Scientist: The target is a BrnT family toxin from Anaerolineae: MKKQKALKFHWEAQKAARNEDKYGVTFEVASSVFQDWHAVYFDDEEHSQNEKREMVIGRASDRRILTCFFTRTNDAVHIIAARLATHREKKEYADANNSRVIYQIK

The starting binder is a nanobody, numbered sequentially rather than by an antibody scheme: QVQLVESGGGLVQAGGSLRLSCAASGSVSNIISMGWYRQAPGKQRDFLAVISLGGNTDYADSVKGRFTISRDNAKNTAYLQMNSLKVEDTAVYYCAARSFSNLFERYWGQGTQVTVSS

This is the structural model for those sequences.
Amino acid sequence: MKKQKALKFHWEAQKAARNEDKYGVTFEVASSVFQDWHAVYFDDEEHSQNEKREMVIGRASDRRILTCFFTRTNDAVHIIAARLATHREKKEYADANNSRVIYQIK
Amino acid sequence: QVQLVESGGGLVQAGGSLRLSCAASGSVSNIISMGWYRQAPGKQRDFLAVISLGGNTDYADSVKGRFTISRDNAKNTAYLQMNSLKVEDTAVYYCAARSFSNLFERYWGQGTQVTVSS
């Protein structure tokens, strides 16, 4: 039995190129959001029920707060789009972590 | 299902060291990261450190330089080496894990007490 210890990332190269042109975010950098322990995940039920789309807000390796849209299988993430988080999304990221982070040792 | 069991807590004098362990069992092949938190009486649970499968680490500023997280992938165990302990480090220490099968919520251990006396 093959043992999977790390997330694998896939994407369509043309979508990645368009995303970088439009938003200034590579999917390589976007994939680093999945290593952010503080990242917040959501189901994106606005899309069709035949494709379960998920969303994550997290800090990328270049220190930006990004929103990444993806689907997943048992051991892989398929990145669909990524962009800078909006002000509301940054607030959701901060709020989800405030009860555990902001009131710690001041 | 992942179960986390912390060990290594206890009483230690200020300036001393302790090494905490967190053993994971159950569906461990889906664990993508393990981390440590602590909670002092009357305070919120505070993030301390995290380590990913690839070995990348991150630390809260309050413990950088004093605490080191590591892991043994073969044993599915994370460790927290705590040096230069202060009375302010007194807390219940919790292990946490994130699994790819459930990205929305973390798994938590029951905690281990660390008491630092002056």
């Amino acid at each position: 039995m093959k043992k999977q210890k790390a997330l694998k990332f896939h994407w369509e190269a043309q979508k990645a190129a368009r995303n970088e042109d439009k938003y200034g975010v590579t999917f390589e950098v976007a994939s680093s959001v999945f290593q952010d322990w503080h990242a917040v995940y959501f189901d994106d039920e606005e899309h069709s029920q035949n494709e379960k789309r998920e969303m994550v807000i997290g800090r990328a390796s270049d220190r930006r707060i990004l929103t990444c849209f993806f689907t997943r299988t048992n051991d892989a993430v398929h990145i669909i789009a990524a962009r800078l988080a909006t002000h509301r999304e940054k607030k959701e990221y901060a709020d989800a972590n405030n009860s555990r982070v902001i009131y710690q040792i001041k | 299902q992942v179960q986390l069991v912390e060990s290594g807590g206890g009483l230690v004098q200020a300036g001393g060291s302790l090494r905490l362990s967190c053993a994971a069992s159950g569906s461990v092949s889906n664990i993508i990261s393990m981390g440590w938190y602590r909670q002092a009486p009357g305070k919120q649970r505070d993030f301390l450190a995290v380590i990913s499968l690839g070995g990348n680490t991150d630390y809260a500023d309050s413990v950088k330089g004093r605490f080191t997280i590591s892991r043994d992938n073969a044993k599915n165990t994370a460790y927290l080496q705590m040096n230069s302990l202060k009375v302010e480090d007194t807390a219940v220490y919790y292990c946490a894990a994130r699994s790819f099968s459930n990205l929305f919520e973390r798994y938590w251990g029951q905690g281990t007490q660390v008491t630092v006396s002056s």

Where does it sit?

Colleague: All structures and outcomes here are computational predictions, not measured in any experiment. The nanobody surrounds the target's loop residue Trp37 with framework and CDR side chains. Its CDR3 also reaches the target's Leu7 and strand residues Tyr41, Phe70 and Arg72.

Scientist: What happens with Leu53→Ile and Phe100→Val? In CDR2, Leu53 touches target Lys5 and Ala6. In CDR3, Phe100 lies against target Leu7, Arg72, Asn74, Asp75 and Val77.

Colleague: The calculation disfavors this candidate and finds no reliable pose. Valine may be too short to replace the ring, but the two mutations aren't separated.

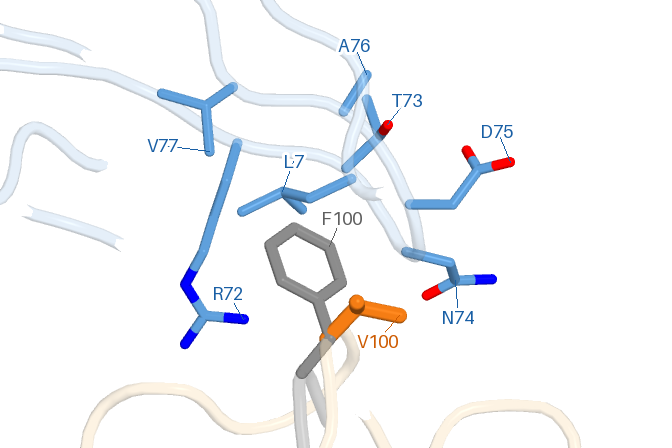
Phe100→Val near target Leu7, Arg72 and Val77, with the old side chain gray, the new one orange and target residues blue. These views use one predicted model apiece and draw its polar contacts as dashes; a bond that most other predictions lack is treated as absent in the text.

Scientist: And Val50→Arg, where CDR2 rests against target Trp37?

Colleague: By the model, it is far less likely to bind, and its placement is uncertain. A long, charged side chain probably fits poorly beside the tryptophan.

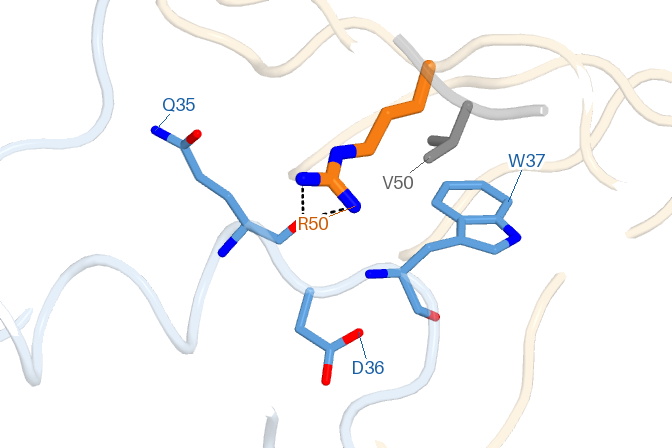
Val50→Arg near target Gln35, Asp36 and Trp37.

Scientist: What about Asn56→Gln with Arg98→Tyr? Asn56 in CDR2 grazes target Gln35. Arg98 in CDR3 contacts target Trp37 and Tyr41 and hydrogen-bonds to the backbone of Trp37 and Ala39.

Colleague: The pair is strongly disfavored by the calculation, and no dependable complex emerges. Tyrosine probably cannot reproduce arginine's hydrogen bonds, though either mutation could contribute.

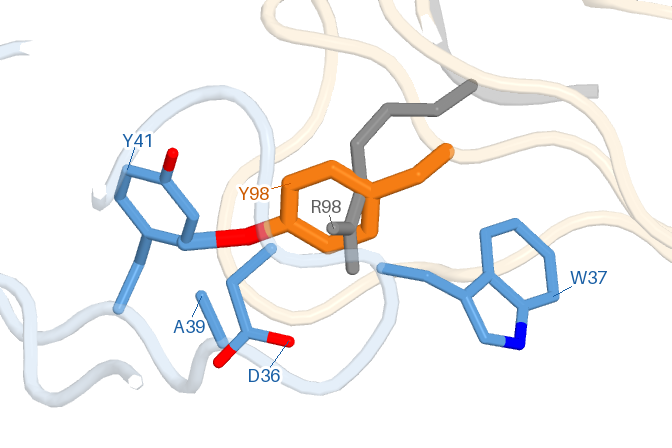
Arg98→Tyr near target Trp37, Ala39 and Tyr41.

Scientist: Gly35 in CDR1 hardly reaches target Trp37. How does Gly35→Ala fare?

Colleague: The calculation strongly favors it, making it the running best. Ala35 now sits against the tryptophan, its methyl group probably filling a gap. Elsewhere, binder Gln44 gains a hydrogen bond to target Asn98.

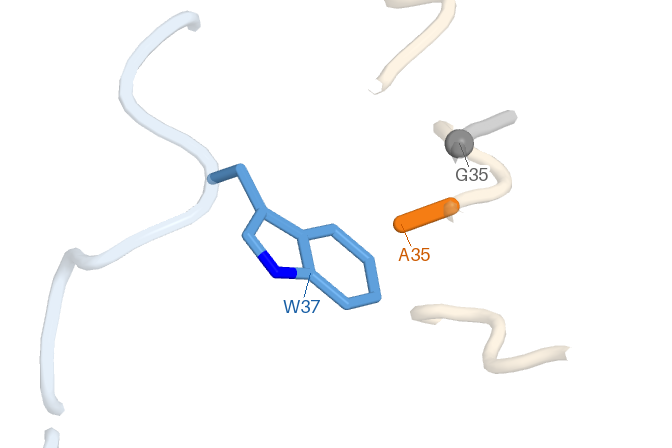
Gly35→Ala beside target Trp37.

Scientist: On that background, what of Phe100→Leu with Leu103→Val? Phe100 has its patch around target Leu7 and Arg72, while Leu103, also in CDR3, meets target Tyr41, Phe70 and Arg72.

Colleague: This candidate is much less likely to bind, by the model. Leu100 keeps most of the ring's partners, but Val103 retains only Tyr41. Binder Gln44 loses its hydrogen bond, while binder Asn30 and Ser52 gain bonds to the target. Reduced CDR3 packing is a plausible cause, with neither mutation isolated.

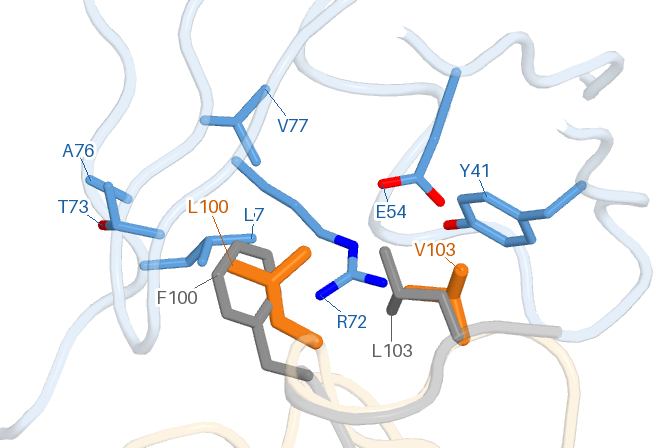
Phe100→Leu and Leu103→Val near target Leu7, Tyr41 and Arg72.

Scientist: Ser33 in CDR1 lies against target Trp37. What does Ser33→Ala do?

Colleague: It is favored by the calculation and joins Ala35 in the running best. The contact persists, so perhaps a nonpolar side chain suits the ring better than a hydroxyl does.

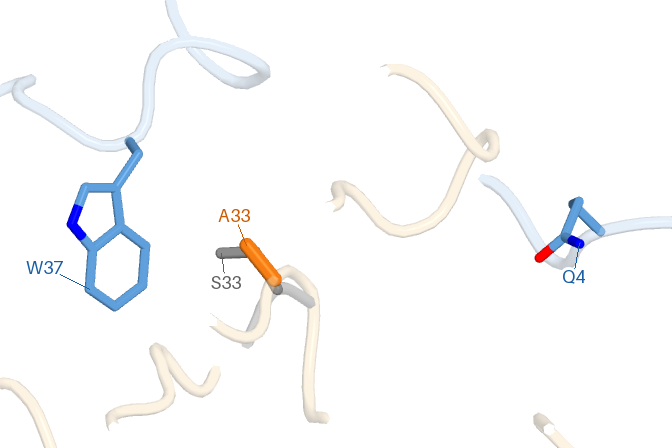
Ser33→Ala near target Gln4 and Trp37.

Scientist: How about Leu53→Ser with Phe100→Tyr? Here Leu53 touches target Lys5, and Phe100 contacts target Leu7, Arg72 and Asn74 through Val77.

Colleague: The model finds it about equally likely to bind, so neither is kept. The pose shifts, with Ser53 touching target Gln4 and hydrogen-bonding to the backbone of Lys5. Tyr100 adds bonds to the backbone of target Thr73 and Ala76. These may only repay the cost of taking polar groups out of water.

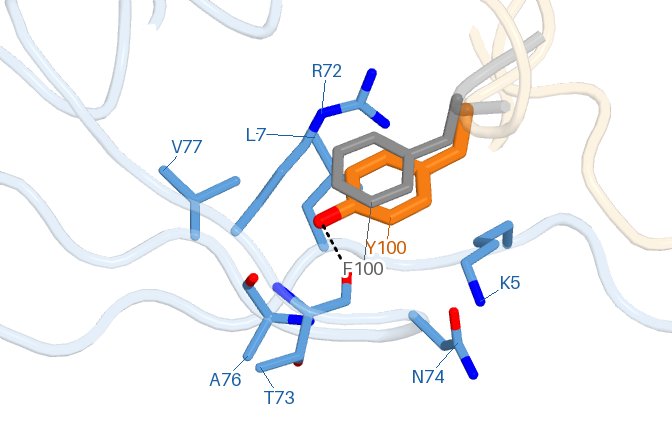
Phe100→Tyr near target Lys5, Arg72, Thr73 and Ala76.

Scientist: And Val28→Thr, at a CDR1 position without lasting target contact?

Colleague: The calculation has no real preference, and valine stays. Threonine makes no steady contact either, which probably explains the tie.

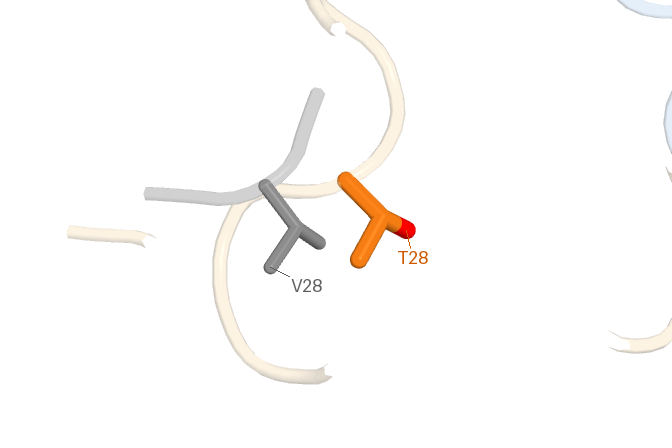
Val28→Thr, with no target residue close enough to draw.

Scientist: Ile32 in CDR1 leans on target Leu7. What about Ile32→His?

Colleague: Binding becomes far less likely, by the model. The nanobody shifts, and histidine only brushes target Phe34 and Gln35. Binder Leu53, Arg98 and Phe100 lose their packing against target Lys5, Tyr41 and Arg72, respectively. Isoleucine's hydrophobic contact may help hold the whole binder in position.

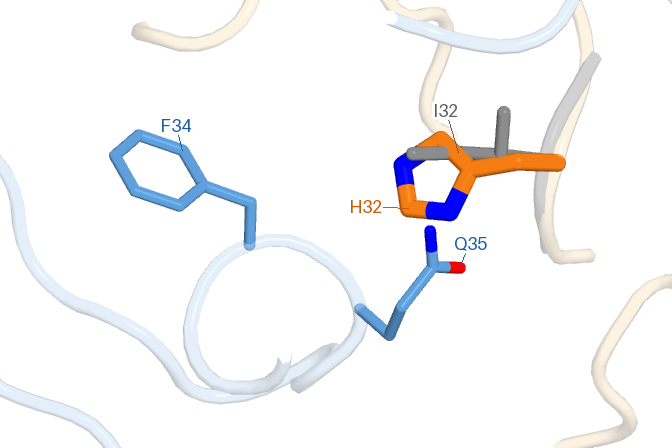
Ile32→His near target Phe34 and Gln35, with the old binder laid onto the new pose.

Scientist: Ala97 in CDR3 only skims target Trp37. How does Ala97→Tyr compare?

Colleague: It is disfavored by the calculation. Tyrosine still hardly touches the tryptophan, the pose moves, and binder Leu103 loses target Arg72. The added bulk seems to disturb the loop without adding useful contact.

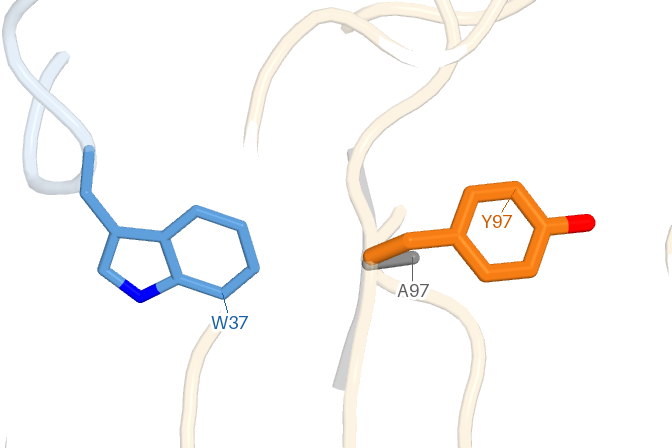
Ala97→Tyr near target Trp37.

Scientist: What about Ser101→Ala with Phe104→Gln, both in CDR3? Ser101 grazes target Arg72, and Phe104 covers target Tyr41, Phe42, Asp43 and Glu54.

Colleague: By the model, this candidate is more likely to bind, and both mutations enter the running best. Ala101 still only grazes Arg72. Gln104 keeps Tyr41 and Phe42 and hydrogen-bonds to Asp43. An amide may suit that acidic edge better than a phenyl ring, but neither mutation can take sole credit.

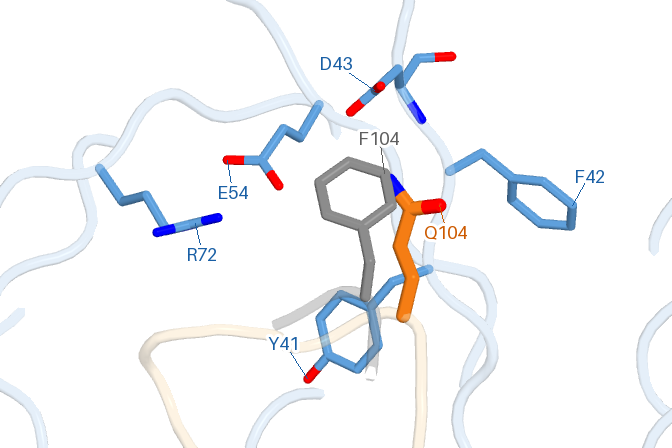
Phe104→Gln near target Tyr41, Phe42, Asp43 and Glu54.

Scientist: And Ala35→Lys, where the alanine sits against target Trp37?

Colleague: The calculation heavily disfavors it and yields no trustworthy pose. Taken with glycine and alanine, this suggests room for a methyl group but not a long, charged chain.

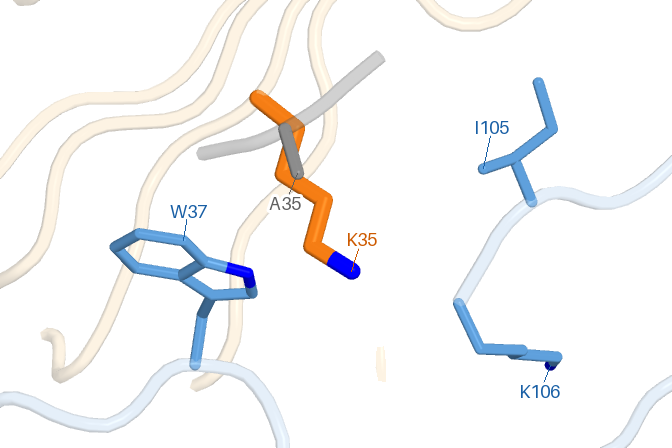
Ala35→Lys near target Trp37, Ile105 and Lys106.

Scientist: What of Ala101→Val with Leu103→Arg? Ala101 brushes target Arg72, and Leu103 contacts target Tyr41, Phe70 and Arg72.

Colleague: The model makes this pair much less likely to bind and cannot place it confidently. Arginine would bring positive charge to a partly hydrophobic patch beside Arg72, a plausible problem, although Val101 may matter too.

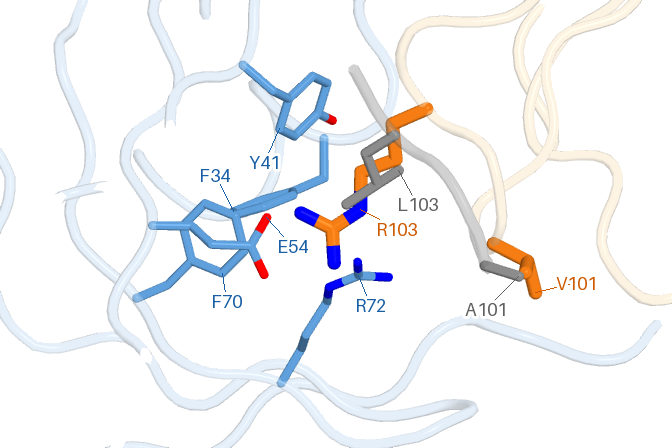
Leu103→Arg and Ala101→Val near target Tyr41, Phe70 and Arg72.

Scientist: What does Phe100→Tyr do alone? The ring lies against target Leu7, Arg72, Asn74, Asp75 and Val77.

Colleague: It is neither favored nor disfavored by the calculation, so phenylalanine stays. Tyrosine keeps those partners, hydrogen-bonds through its backbone to Arg72, and bonds to the backbone of target Thr73 and Ala76. Burying the hydroxyl may cost about what the bonds return.

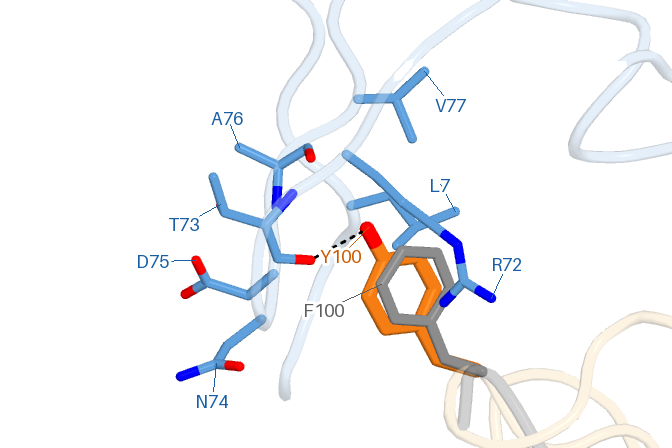
Phe100→Tyr near target Leu7, Thr73, Ala76 and Val77.

Scientist: Suppose Phe100→Tyr, in that same patch, comes with Gln104→Arg? Gln104 touches target Tyr41 and Phe42 and hydrogen-bonds to Asp43.

Colleague: Binding is about as likely as before, by the model, and the running best stands. Tyr100 makes the same hydrogen bonds. Arg104 keeps Tyr41, loses Phe42 and forms a salt bridge with Asp43, apparently an even trade.

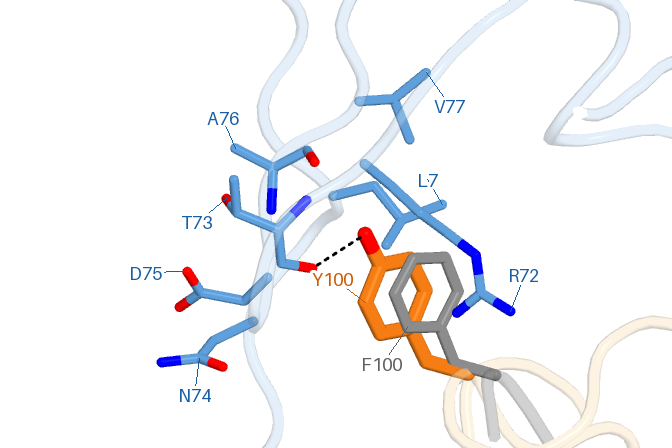
Phe100→Tyr near target Arg72, Thr73 and Ala76.

Scientist: And Val28→Thr with Phe100→Tyr? Val28 has no steady partner, while Phe100 still sits by target Leu7 and Arg72.

Colleague: The calculation puts it roughly level, and neither is adopted. Thr28 finds no lasting contact, and Tyr100 again bonds to the backbone of target Thr73 and Ala76. That matches each mutation's result alone.

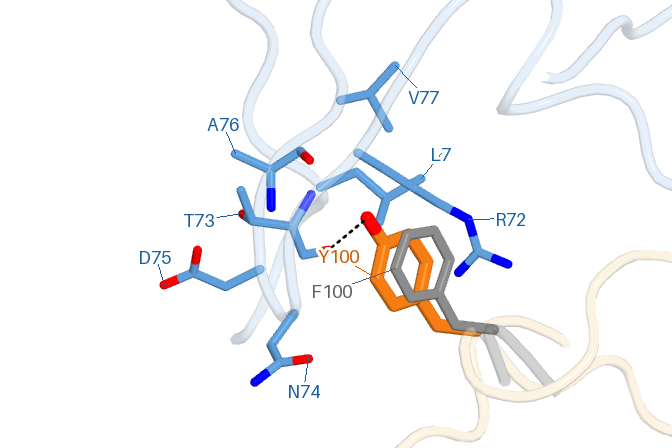
Phe100→Tyr near target Leu7, Thr73, Asn74 and Ala76.

Scientist: How about Ser52→Asp with Gln104→Arg? Ser52 in CDR2 just reaches target Gln35, and Gln104 meets target Tyr41, Phe42 and Asp43.

Colleague: By the model, the likelihood of binding hardly changes, so the running best is retained. Asp52 has no stable contact. Arg104 keeps glutamine's partners and forms a salt bridge with Asp43, which may be worth no more than the hydrogen bond it replaces.

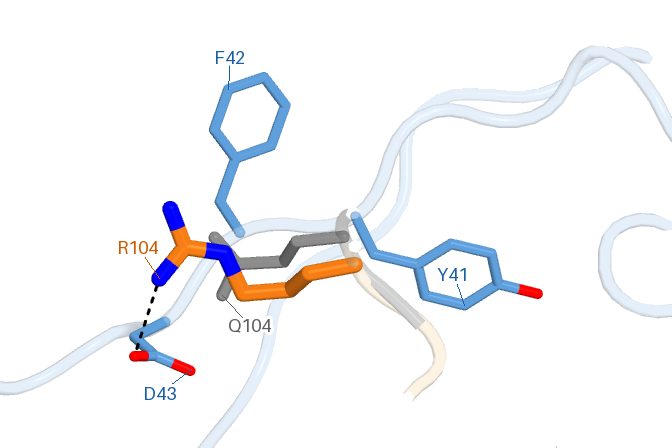
Gln104→Arg near target Tyr41, Phe42 and Asp43.

Scientist: Which design is best overall?

Colleague: The one carrying Ser33→Ala, Gly35→Ala, Ser101→Ala and Phe104→Gln. The calculation strongly favors it over the start and is confident of its interface. Its sequence is: QVQLVESGGGLVQAGGSLRLSCAASGSVSNIIAMAWYRQAPGKQRDFLAVISLGGNTDYADSVKGRFTISRDNAKNTAYLQMNSLKVEDTAVYYCAARSFANLQERYWGQGTQVTVSS

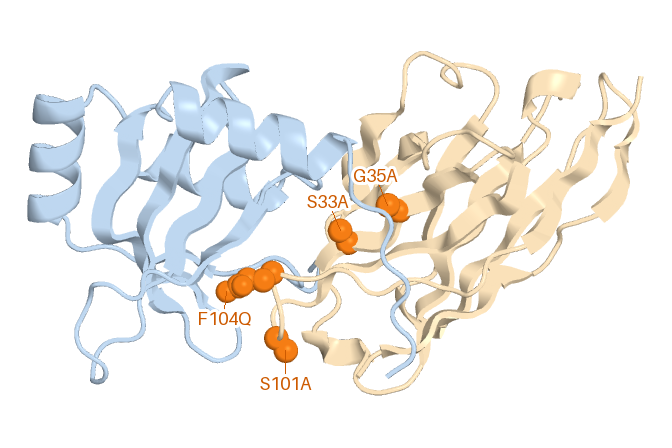
The whole final complex, with the target pale blue, the binder pale orange and side chains that differ from the start as orange spheres.

Scientist: So what does this target want from a binder?

Colleague: The predictions favor a snug, largely nonpolar pocket for target Trp37. Binder alanines at 33 and 35 line it alongside Tyr37, Phe47, Val50 and Ala96, while binder Arg98 and Arg106 hydrogen-bond to the target backbone.

Beyond the pocket, they favor phenylalanine or tyrosine at binder position 100 and keeping Ile32. Paired mutations suggest, less firmly, leucine at 103 and a polar partner for target Asp43 at 104, either glutamine or arginine.

They disfavor long, charged side chains at binder positions 35 and 50, histidine at 32 and tyrosine at 97, as well as the candidates that replace Arg98 or Leu103 or remove the ring at 100. Extra hydrogen bonds or a salt bridge do not by themselves ensure better predicted binding.